The surface covered by the nanobody on the PhiH1 repressor-like protein lay mainly in the helices and loops of the target's C-terminal half, where leucines sat among acidic and other polar side chains.

Target sequence: MRKPGDWMQNPTDERILEVLNTGLELGPSTIARNIDRHRTGVSRRLSVLTDYGLAKQVDDGYYAITDLGEQYLEGELDASELDESANGH

Starting nanobody sequence: QVQLVESGGGSVQAGGSLRLSCVASGDIDIIRQMGWFRQAPGKEREGVAALIVIRGKTYYADSVKGRFTVSLDNAKNTVYLQMNSLKPEDTALYYCAAALAVFKGPLKPSNYNYWGQGTQVTVSA

In silico complex, binder last:
């Protein structure tokens, strides 16, 4: 069973990770279309997922899931134990 | 996959200094946090110091604060633990560890994914 953190906005965050878990490197517009969400909302969630280490930016405008993101989807990670990586409060 | 190799342990008199090194190899780009841990005989493994790779922010156990300094040399993929003013209670097997994300408990062993085999530090009175 997945163990989300309070910082997550599900189901949107999980749907983003699930699309990226196909192994593709995707942009916010493509992800948004495939999960039936607005592009700007997906872009914001991608930034947050990246800061917590579940996704990564691989080029300008493209994202991939990380090993940690895969562990989250498999229920092997407690996302409530994560903190922001790059920007701090 | 990440491999961690510690070195620099040894015996020293109380008040002395040692510098531990931890060389990381393999998929090192995935490492977000590095930590130093120690375990004395008959005791549980405890966190000593940690460093967030991107930000350089450091954390220390109260028992070593002001005496130990953790640092990172990105060019050499090496994390150091400078241990000054050593005390007999610092005697332990010291481990280097790496985490794949930044965790709220930076000194909590269960948050670390990769571990070295340890280097012994012995401080005599």
């Amino acid at each position: 069973m997945r163990k989300p953190g309070d910082w997550m906005q599900n189901p949107t965050d999980e749907r983003i990770l699930e699309v990226l878990n196909t192994g593709l490197e995707l942009g916010p517009s493509t992800i948004a279309r495939n999960i039936d969400r607005h592009r700007t909302g997906v872009s914001r969630r991608l930034s947050v997922l990246t800061d917590y280490g579940l996704a990564k930016q691989v080029d300008d405008g493209y994202y991939a899931i990380t090993d940690l993101g895969e562990q989250y989807l498999e229920g092997e990670l407690d996302a409530s134990e994560l903190d922001e990586s790059a920007n701090g409060h | 996959q990440v491999q961690l190799v510690e070195s620099g342990g040894g015996s020293v008199q109380a008040g002395g200094s040692l510098r531990l090194s931890c060389v990381a190899s393999g998929d090192i780009d995935i490492i977000r946090q590095m930590g130093w841990f120690r375990q004395a005989p008959g005791k549980e493994r405890e966190g000593v110091a940690a460093l967030i790779v991107i930000r350089g922010k450091t954390y220390y156990a109260d028992s070593v604060k002001g005496r130990f300094t953790v640092s990172l040399d990105n060019a050499k993929n090496t994390v150091y633990l400078q241990m000054n003013s050593l005390k007999p209670e610092d005697t332990a097997l010291y481990y280097c560890a790496a985490a794949l994300a930044v965790f709220k408990g930076p000194l909590k062993p269960s948050n670390y994914n990769y571990w070295g085999q340890g280097t012994q530090v012995t401080v005599s009175a």

All structures and binding outcomes were computational predictions and were not measured experimentally. Residues were numbered sequentially along each chain, not by an antibody scheme.

The starting interface rested on the binder's CDR3. Its Leu100 lay against target Leu68, and its Phe103 against target Leu77, Glu81 and Leu82, while its Val102 and Lys104 formed main-chain hydrogen bonds with target Asp83 and Glu81, respectively. Each mutation was made in the best binder so far, termed the parent sequence, which was replaced only when a variant improved on it.

Gln33Met in the binder's CDR1 was expected to lower affinity for the target. The glutamine had made no stable target contact, yet the methionine variant could not be placed reliably. The contacts did not explain the loss.

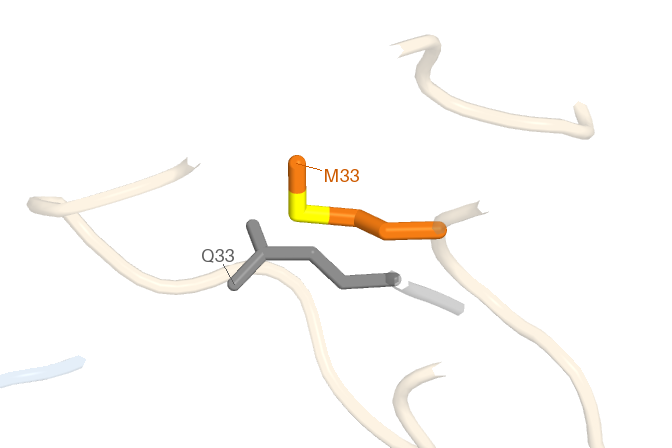
Gln33Met, with no target residue near enough to draw; close-ups show the old side chain in gray, the new in orange and target residues in blue. These views use one predicted model apiece and draw its polar contacts as dashes; the text follows the consensus of the predictions, so the two can differ.

The Lys104Arg variant was predicted to be an impaired binder. The lysine had lain along target Glu81, Leu82 and Asp83, hydrogen bonding to the backbones of Ser80 and Glu81. Arginine retained the charge but gave no well-defined complex, suggesting that positive charge alone was insufficient.

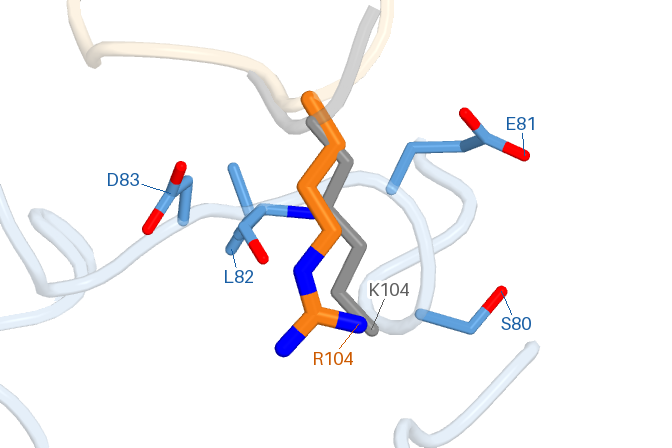
Lys104Arg beside target Ser80, Glu81, Leu82 and Asp83.

The binder carrying Arg55Phe in CDR2 was predicted to underperform the parent sequence. Arginine had only grazed target Ser85, Ala86 and Gly88, and with phenylalanine the binding mode became uncertain. These small residues probably offered little shelter for an aromatic ring.

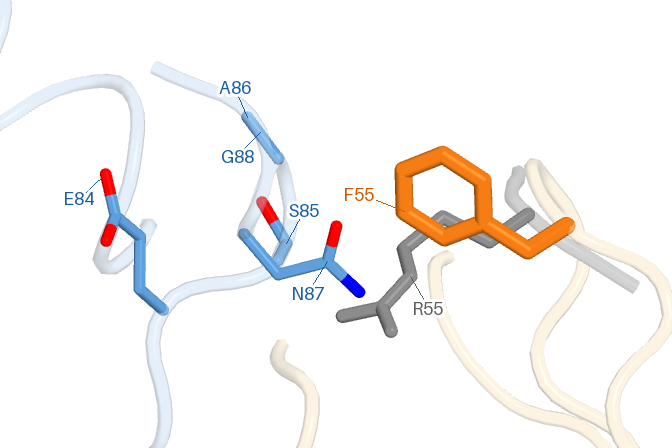
Arg55Phe with the target segment from Glu84 to Gly88.

The computed verdict on Lys104Leu was reduced binding. No dependable complex replaced the lysine's arrangement along target Ser80 to Asp83. Together with the arginine result, this suggested that the acidic loop suited a slender, flexible side chain ending in an amine.

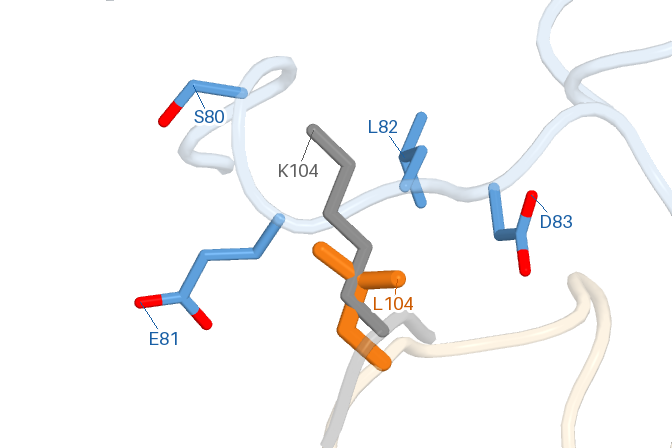
Lys104Leu alongside target residues Ser80 to Asp83.

With Phe103Tyr, predicted binding deteriorated. The phenyl ring had rested against target Leu77, Glu81 and Leu82, whereas the tyrosine variant had no clear placement. The added hydroxyl may have been difficult to accommodate beside the two leucines.

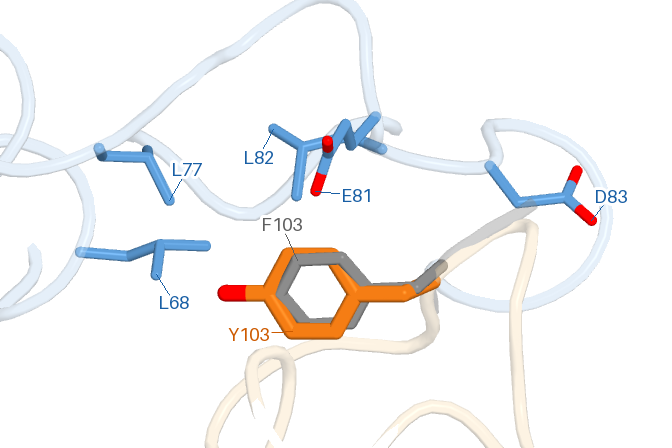
Phe103Tyr among target Leu68, Leu77, Glu81, Leu82 and Asp83.

Modeled binding went down with Val102Ile. Valine had paired its backbone with that of target Asp83. Isoleucine could in principle make the same bond, so the poorly defined complex perhaps reflected a lack of room for its extra carbon.

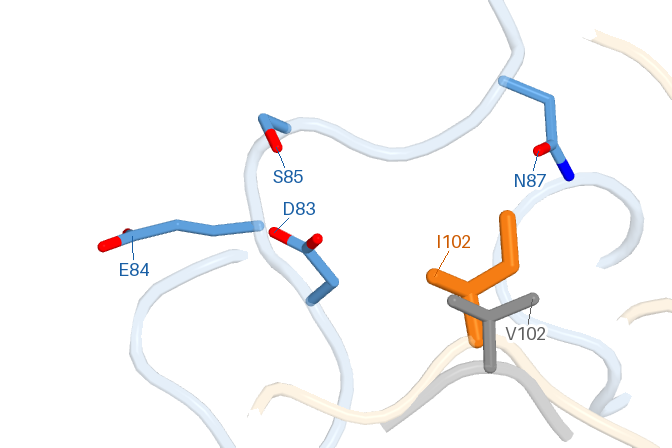
Val102Ile near target Asp83, Glu84, Ser85 and Asn87.

Leu100Asp was expected to weaken affinity for the target. The binder's leucine had made a nonpolar contact with target Leu68, and the aspartate variant found no convincing orientation. A carboxylate here would probably have lost water without gaining a compensating partner.

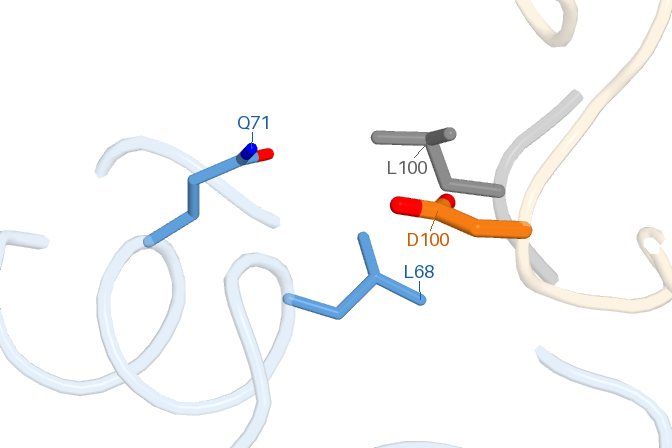
Leu100Asp with target Leu68 and Gln71.

The Phe103Leu variant was modeled as a poorer binder. Leucine kept the position hydrophobic, but the fit against target Leu77, Glu81 and Leu82 could no longer be established. The patch appeared to need the ring's breadth or flatness as well.

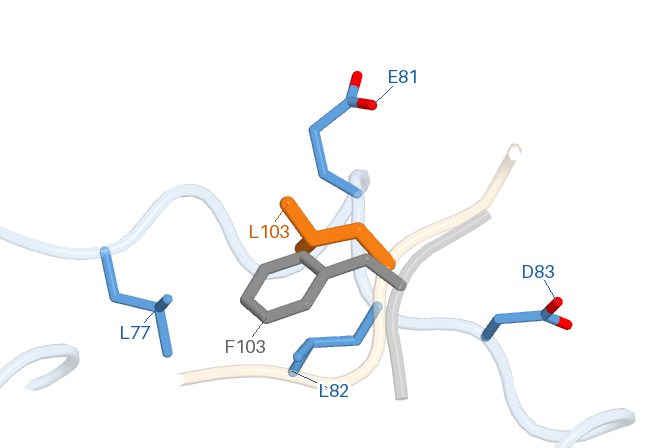
Phe103Leu beside target Leu77, Glu81, Leu82 and Asp83.

The binder carrying Ile52Val was predicted to outperform the parent sequence, and the mutation was carried forward. Neither residue at this CDR2 position held a steady contact with the target, so the interface offered no direct explanation for the gain.

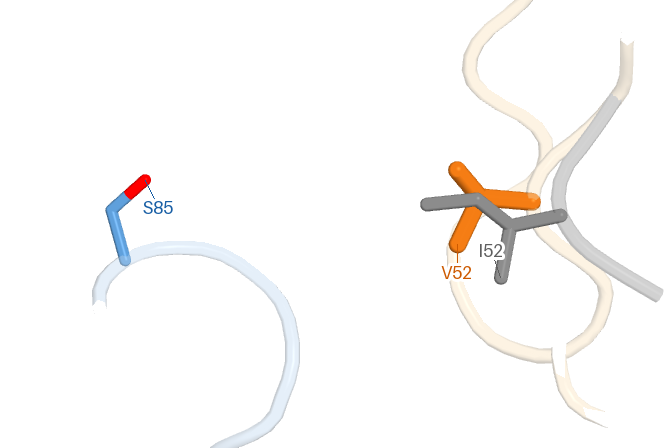
Ile52Val with target Ser85.

For Phe103Tyr, now on the Val52 background, the computed verdict was again reduced binding. The ring's contacts with target Leu77, Glu81 and Leu82 gave way to an uncertain complex, implying that the CDR2 change had not made the hydroxyl acceptable.

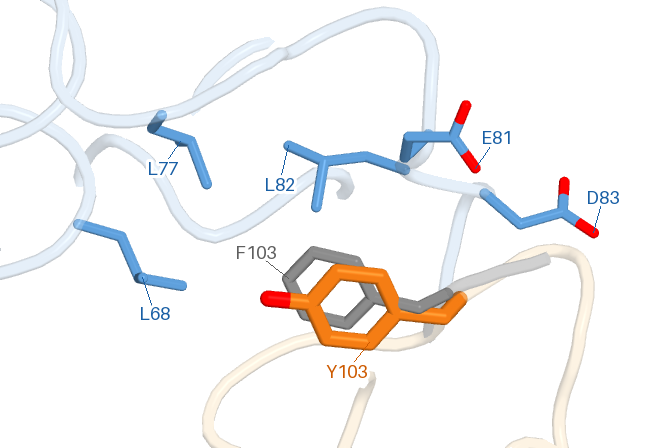
Phe103Tyr with target Leu68, Leu77 and Glu81 to Asp83.

With Arg55Gly, predicted binding improved greatly, and Gly55 joined Val52 in the parent sequence. Arginine had merely brushed target Ala86, and glycine made no stable contact. Since phenylalanine had been unfavorable here, the gain may have come from removing bulk at the edge of the site or from freeing the CDR2 backbone.

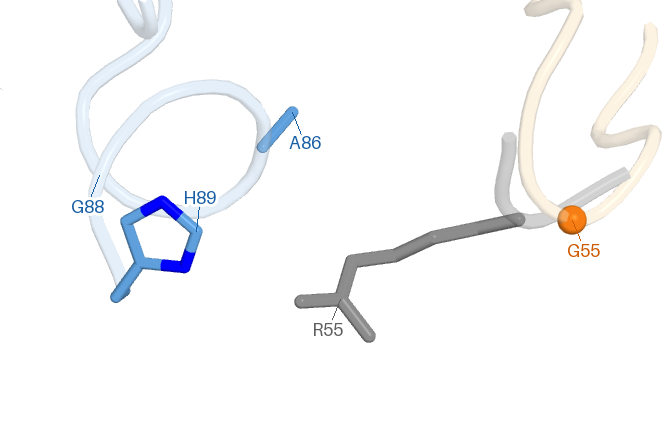
Arg55Gly near target Ala86, Gly88 and His89.

Modeled binding fell sharply with Phe103Pro. The aromatic surface facing target Leu77, Glu81 and Leu82 was removed, and no reliable complex emerged. Proline may also have distorted the binder's main chain between its hydrogen-bonded neighbors, Val102 and Lys104.

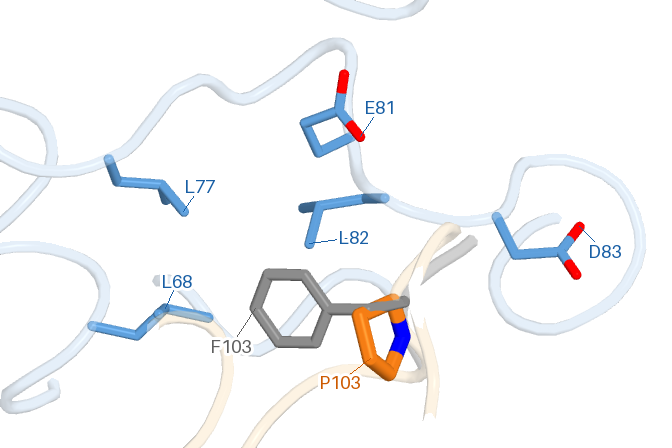
Phe103Pro laid onto the parent's pose, with target Leu68, Leu77 and Glu81 to Asp83.

Phe103Trp was expected to lower affinity substantially. Tryptophan still reached target Leu77, Glu81 and Leu82, but the binder shifted. Its Asp27 lost a salt bridge that the parent made with target Lys56, its Ile30 parted from the same lysine, and its Leu100 left target Leu68. The larger ring was apparently accommodated at the expense of contacts elsewhere.

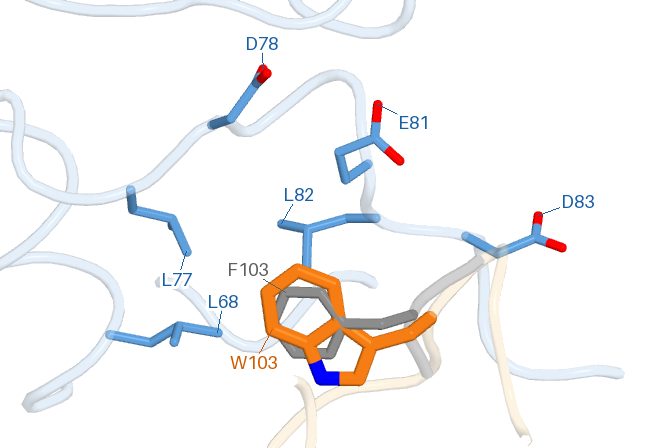
Phe103Trp among target Leu68, Leu77, Asp78 and Glu81 to Asp83.

The Asn113Gln variant was predicted to be an improved binder and became the parent sequence. Asparagine at this CDR3 position had hydrogen bonded to target Gln71. Glutamine kept that bond and also met target Leu68, its extra methylene plausibly adding nonpolar contact while the amide remained satisfied.

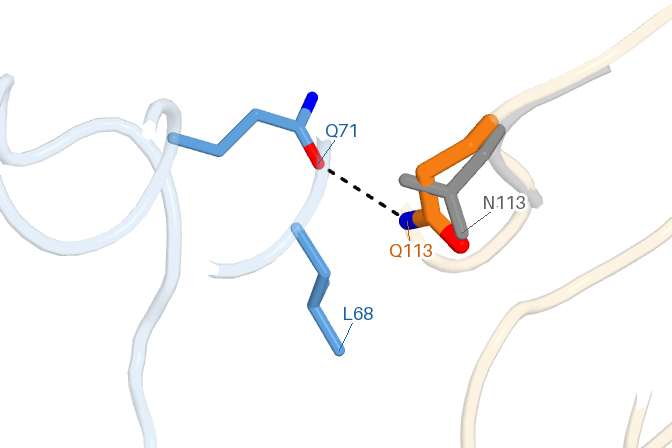
Asn113Gln beside target Leu68 and Gln71.

The binder carrying Leu100Ile was predicted to fall far short of the parent sequence. Isoleucine still touched target Leu68, but binder Asp27 and Ile30 lost their hold on target Lys56, and binder Ala101 separated from target Leu82. Branching nearer the backbone may have altered how CDR3 sat, with consequences reaching CDR1.

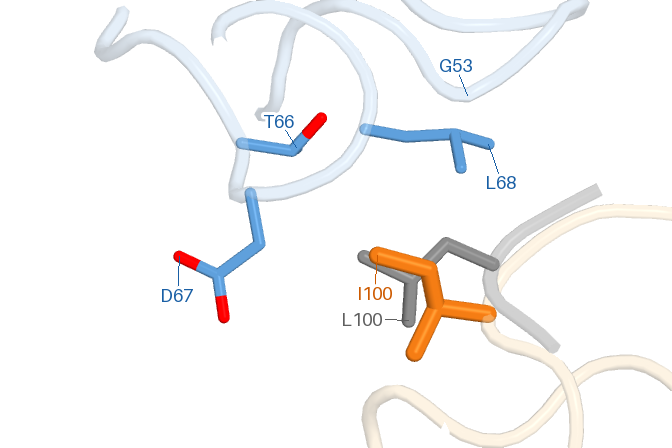
Leu100Ile with target Gly53, Thr66, Asp67 and Leu68.

The computed verdict on Phe103Leu, repeated in the current parent sequence, was greatly reduced binding. Without the ring against target Leu77, Glu81 and Leu82, the binder's position was again unresolved. The accumulated mutations evidently did not compensate for the smaller side chain.

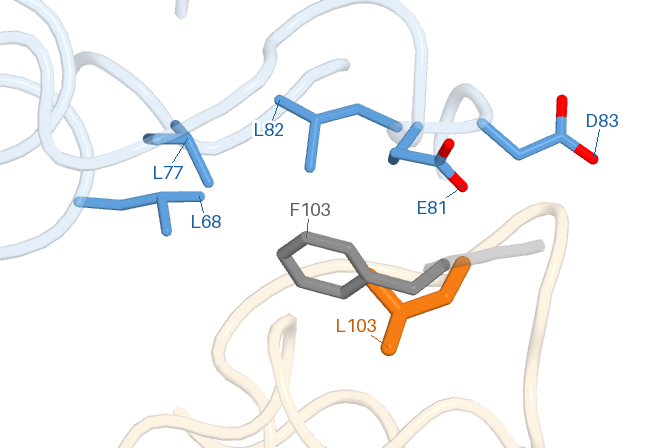
Phe103Leu near target Leu68, Leu77, Glu81, Leu82 and Asp83.

With Asp27Ser in CDR1, predicted binding deteriorated markedly. The salt bridge to target Lys56 disappeared, and the short, neutral serine formed no lasting contact in its place. Binder Ala101 also lost contact with target Leu82, suggesting that the charge pair had helped seat the wider interface.

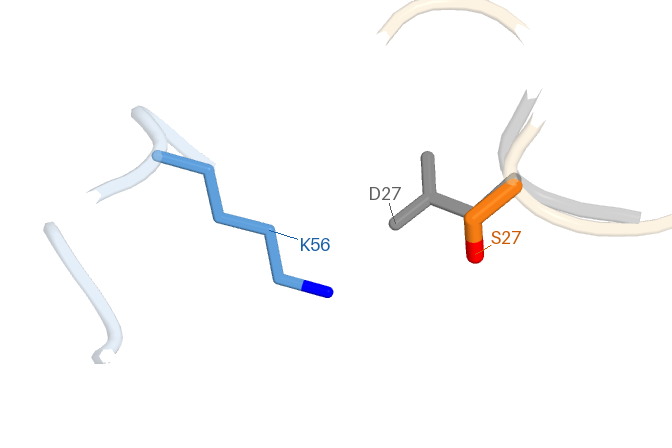
Asp27Ser with target Lys56.

For Gln113Met, modeled binding went down. Methionine lay against target Asp67, Leu68 and Gln71 but gave up the hydrogen bond to Gln71, and binder Val102 lost its packing against target Asp83. The broader contact seemed a poor exchange for an amide with a matched polar partner.

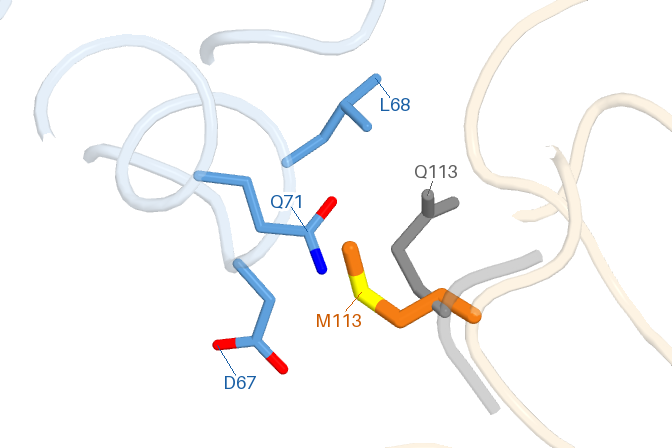
Gln113Met beside target Asp67, Leu68 and Gln71.

Phe103Val was expected to reduce affinity severely. The variant could not be positioned with any certainty, and the short, branched valine was probably unable to span target Leu77, Glu81 and Leu82 as phenylalanine had.

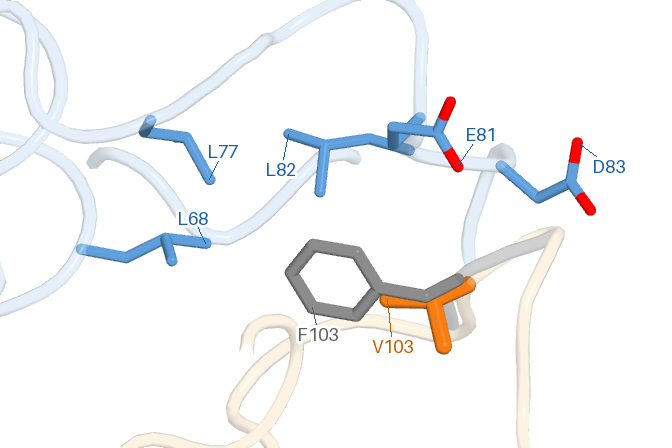
Phe103Val among target Leu68, Leu77 and Glu81 to Asp83.

The best design combined Ile52Val, Arg55Gly and Asn113Gln. It was predicted to bind far better than the starting nanobody, and its interface was modeled with confidence.

Final nanobody sequence: QVQLVESGGGSVQAGGSLRLSCVASGDIDIIRQMGWFRQAPGKEREGVAALVVIGGKTYYADSVKGRFTVSLDNAKNTVYLQMNSLKPEDTALYYCAAALAVFKGPLKPSNYQYWGQGTQVTVSA

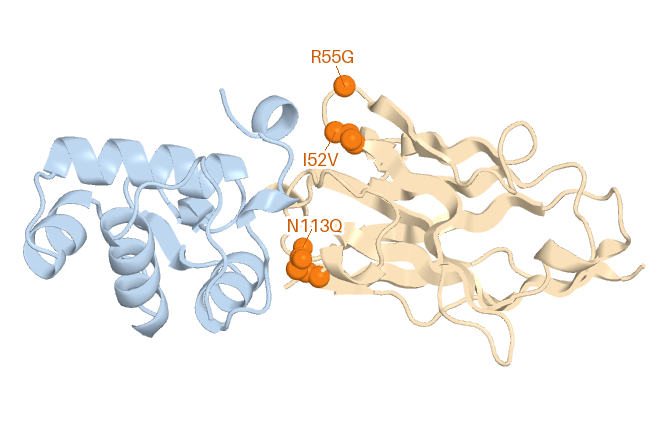
The final complex, with the target in pale blue, the binder in pale orange and side chains differing from the start as orange spheres.

Overall, the predictions favored a CDR3 fitted closely to the target's leucines and its acidic loop. Binder position 103 called for phenylalanine against target Leu77, Glu81 and Leu82, and position 100 for leucine against target Leu68. Valine at 102 and lysine at 104 supplied main-chain hydrogen bonds to that loop, and both were preferred to the alternatives tried. Around this core, the models favored an acidic residue at binder position 27 to pair with target Lys56, and glutamine at 113 to reach both target Leu68 and Gln71. Binder Ile30, Ala101 and Tyr114 contacted target Lys56, Leu82 and Asp67, respectively, but were never varied.

In CDR2, the smaller Val52 and Gly55 were favored despite making no steady contact. The changes to avoid, according to these predictions, were an aromatic ring at binder position 55, methionine at 33, removal of the polar partners at 27 and 113, and even conservative changes of size or branching in the CDR3 core.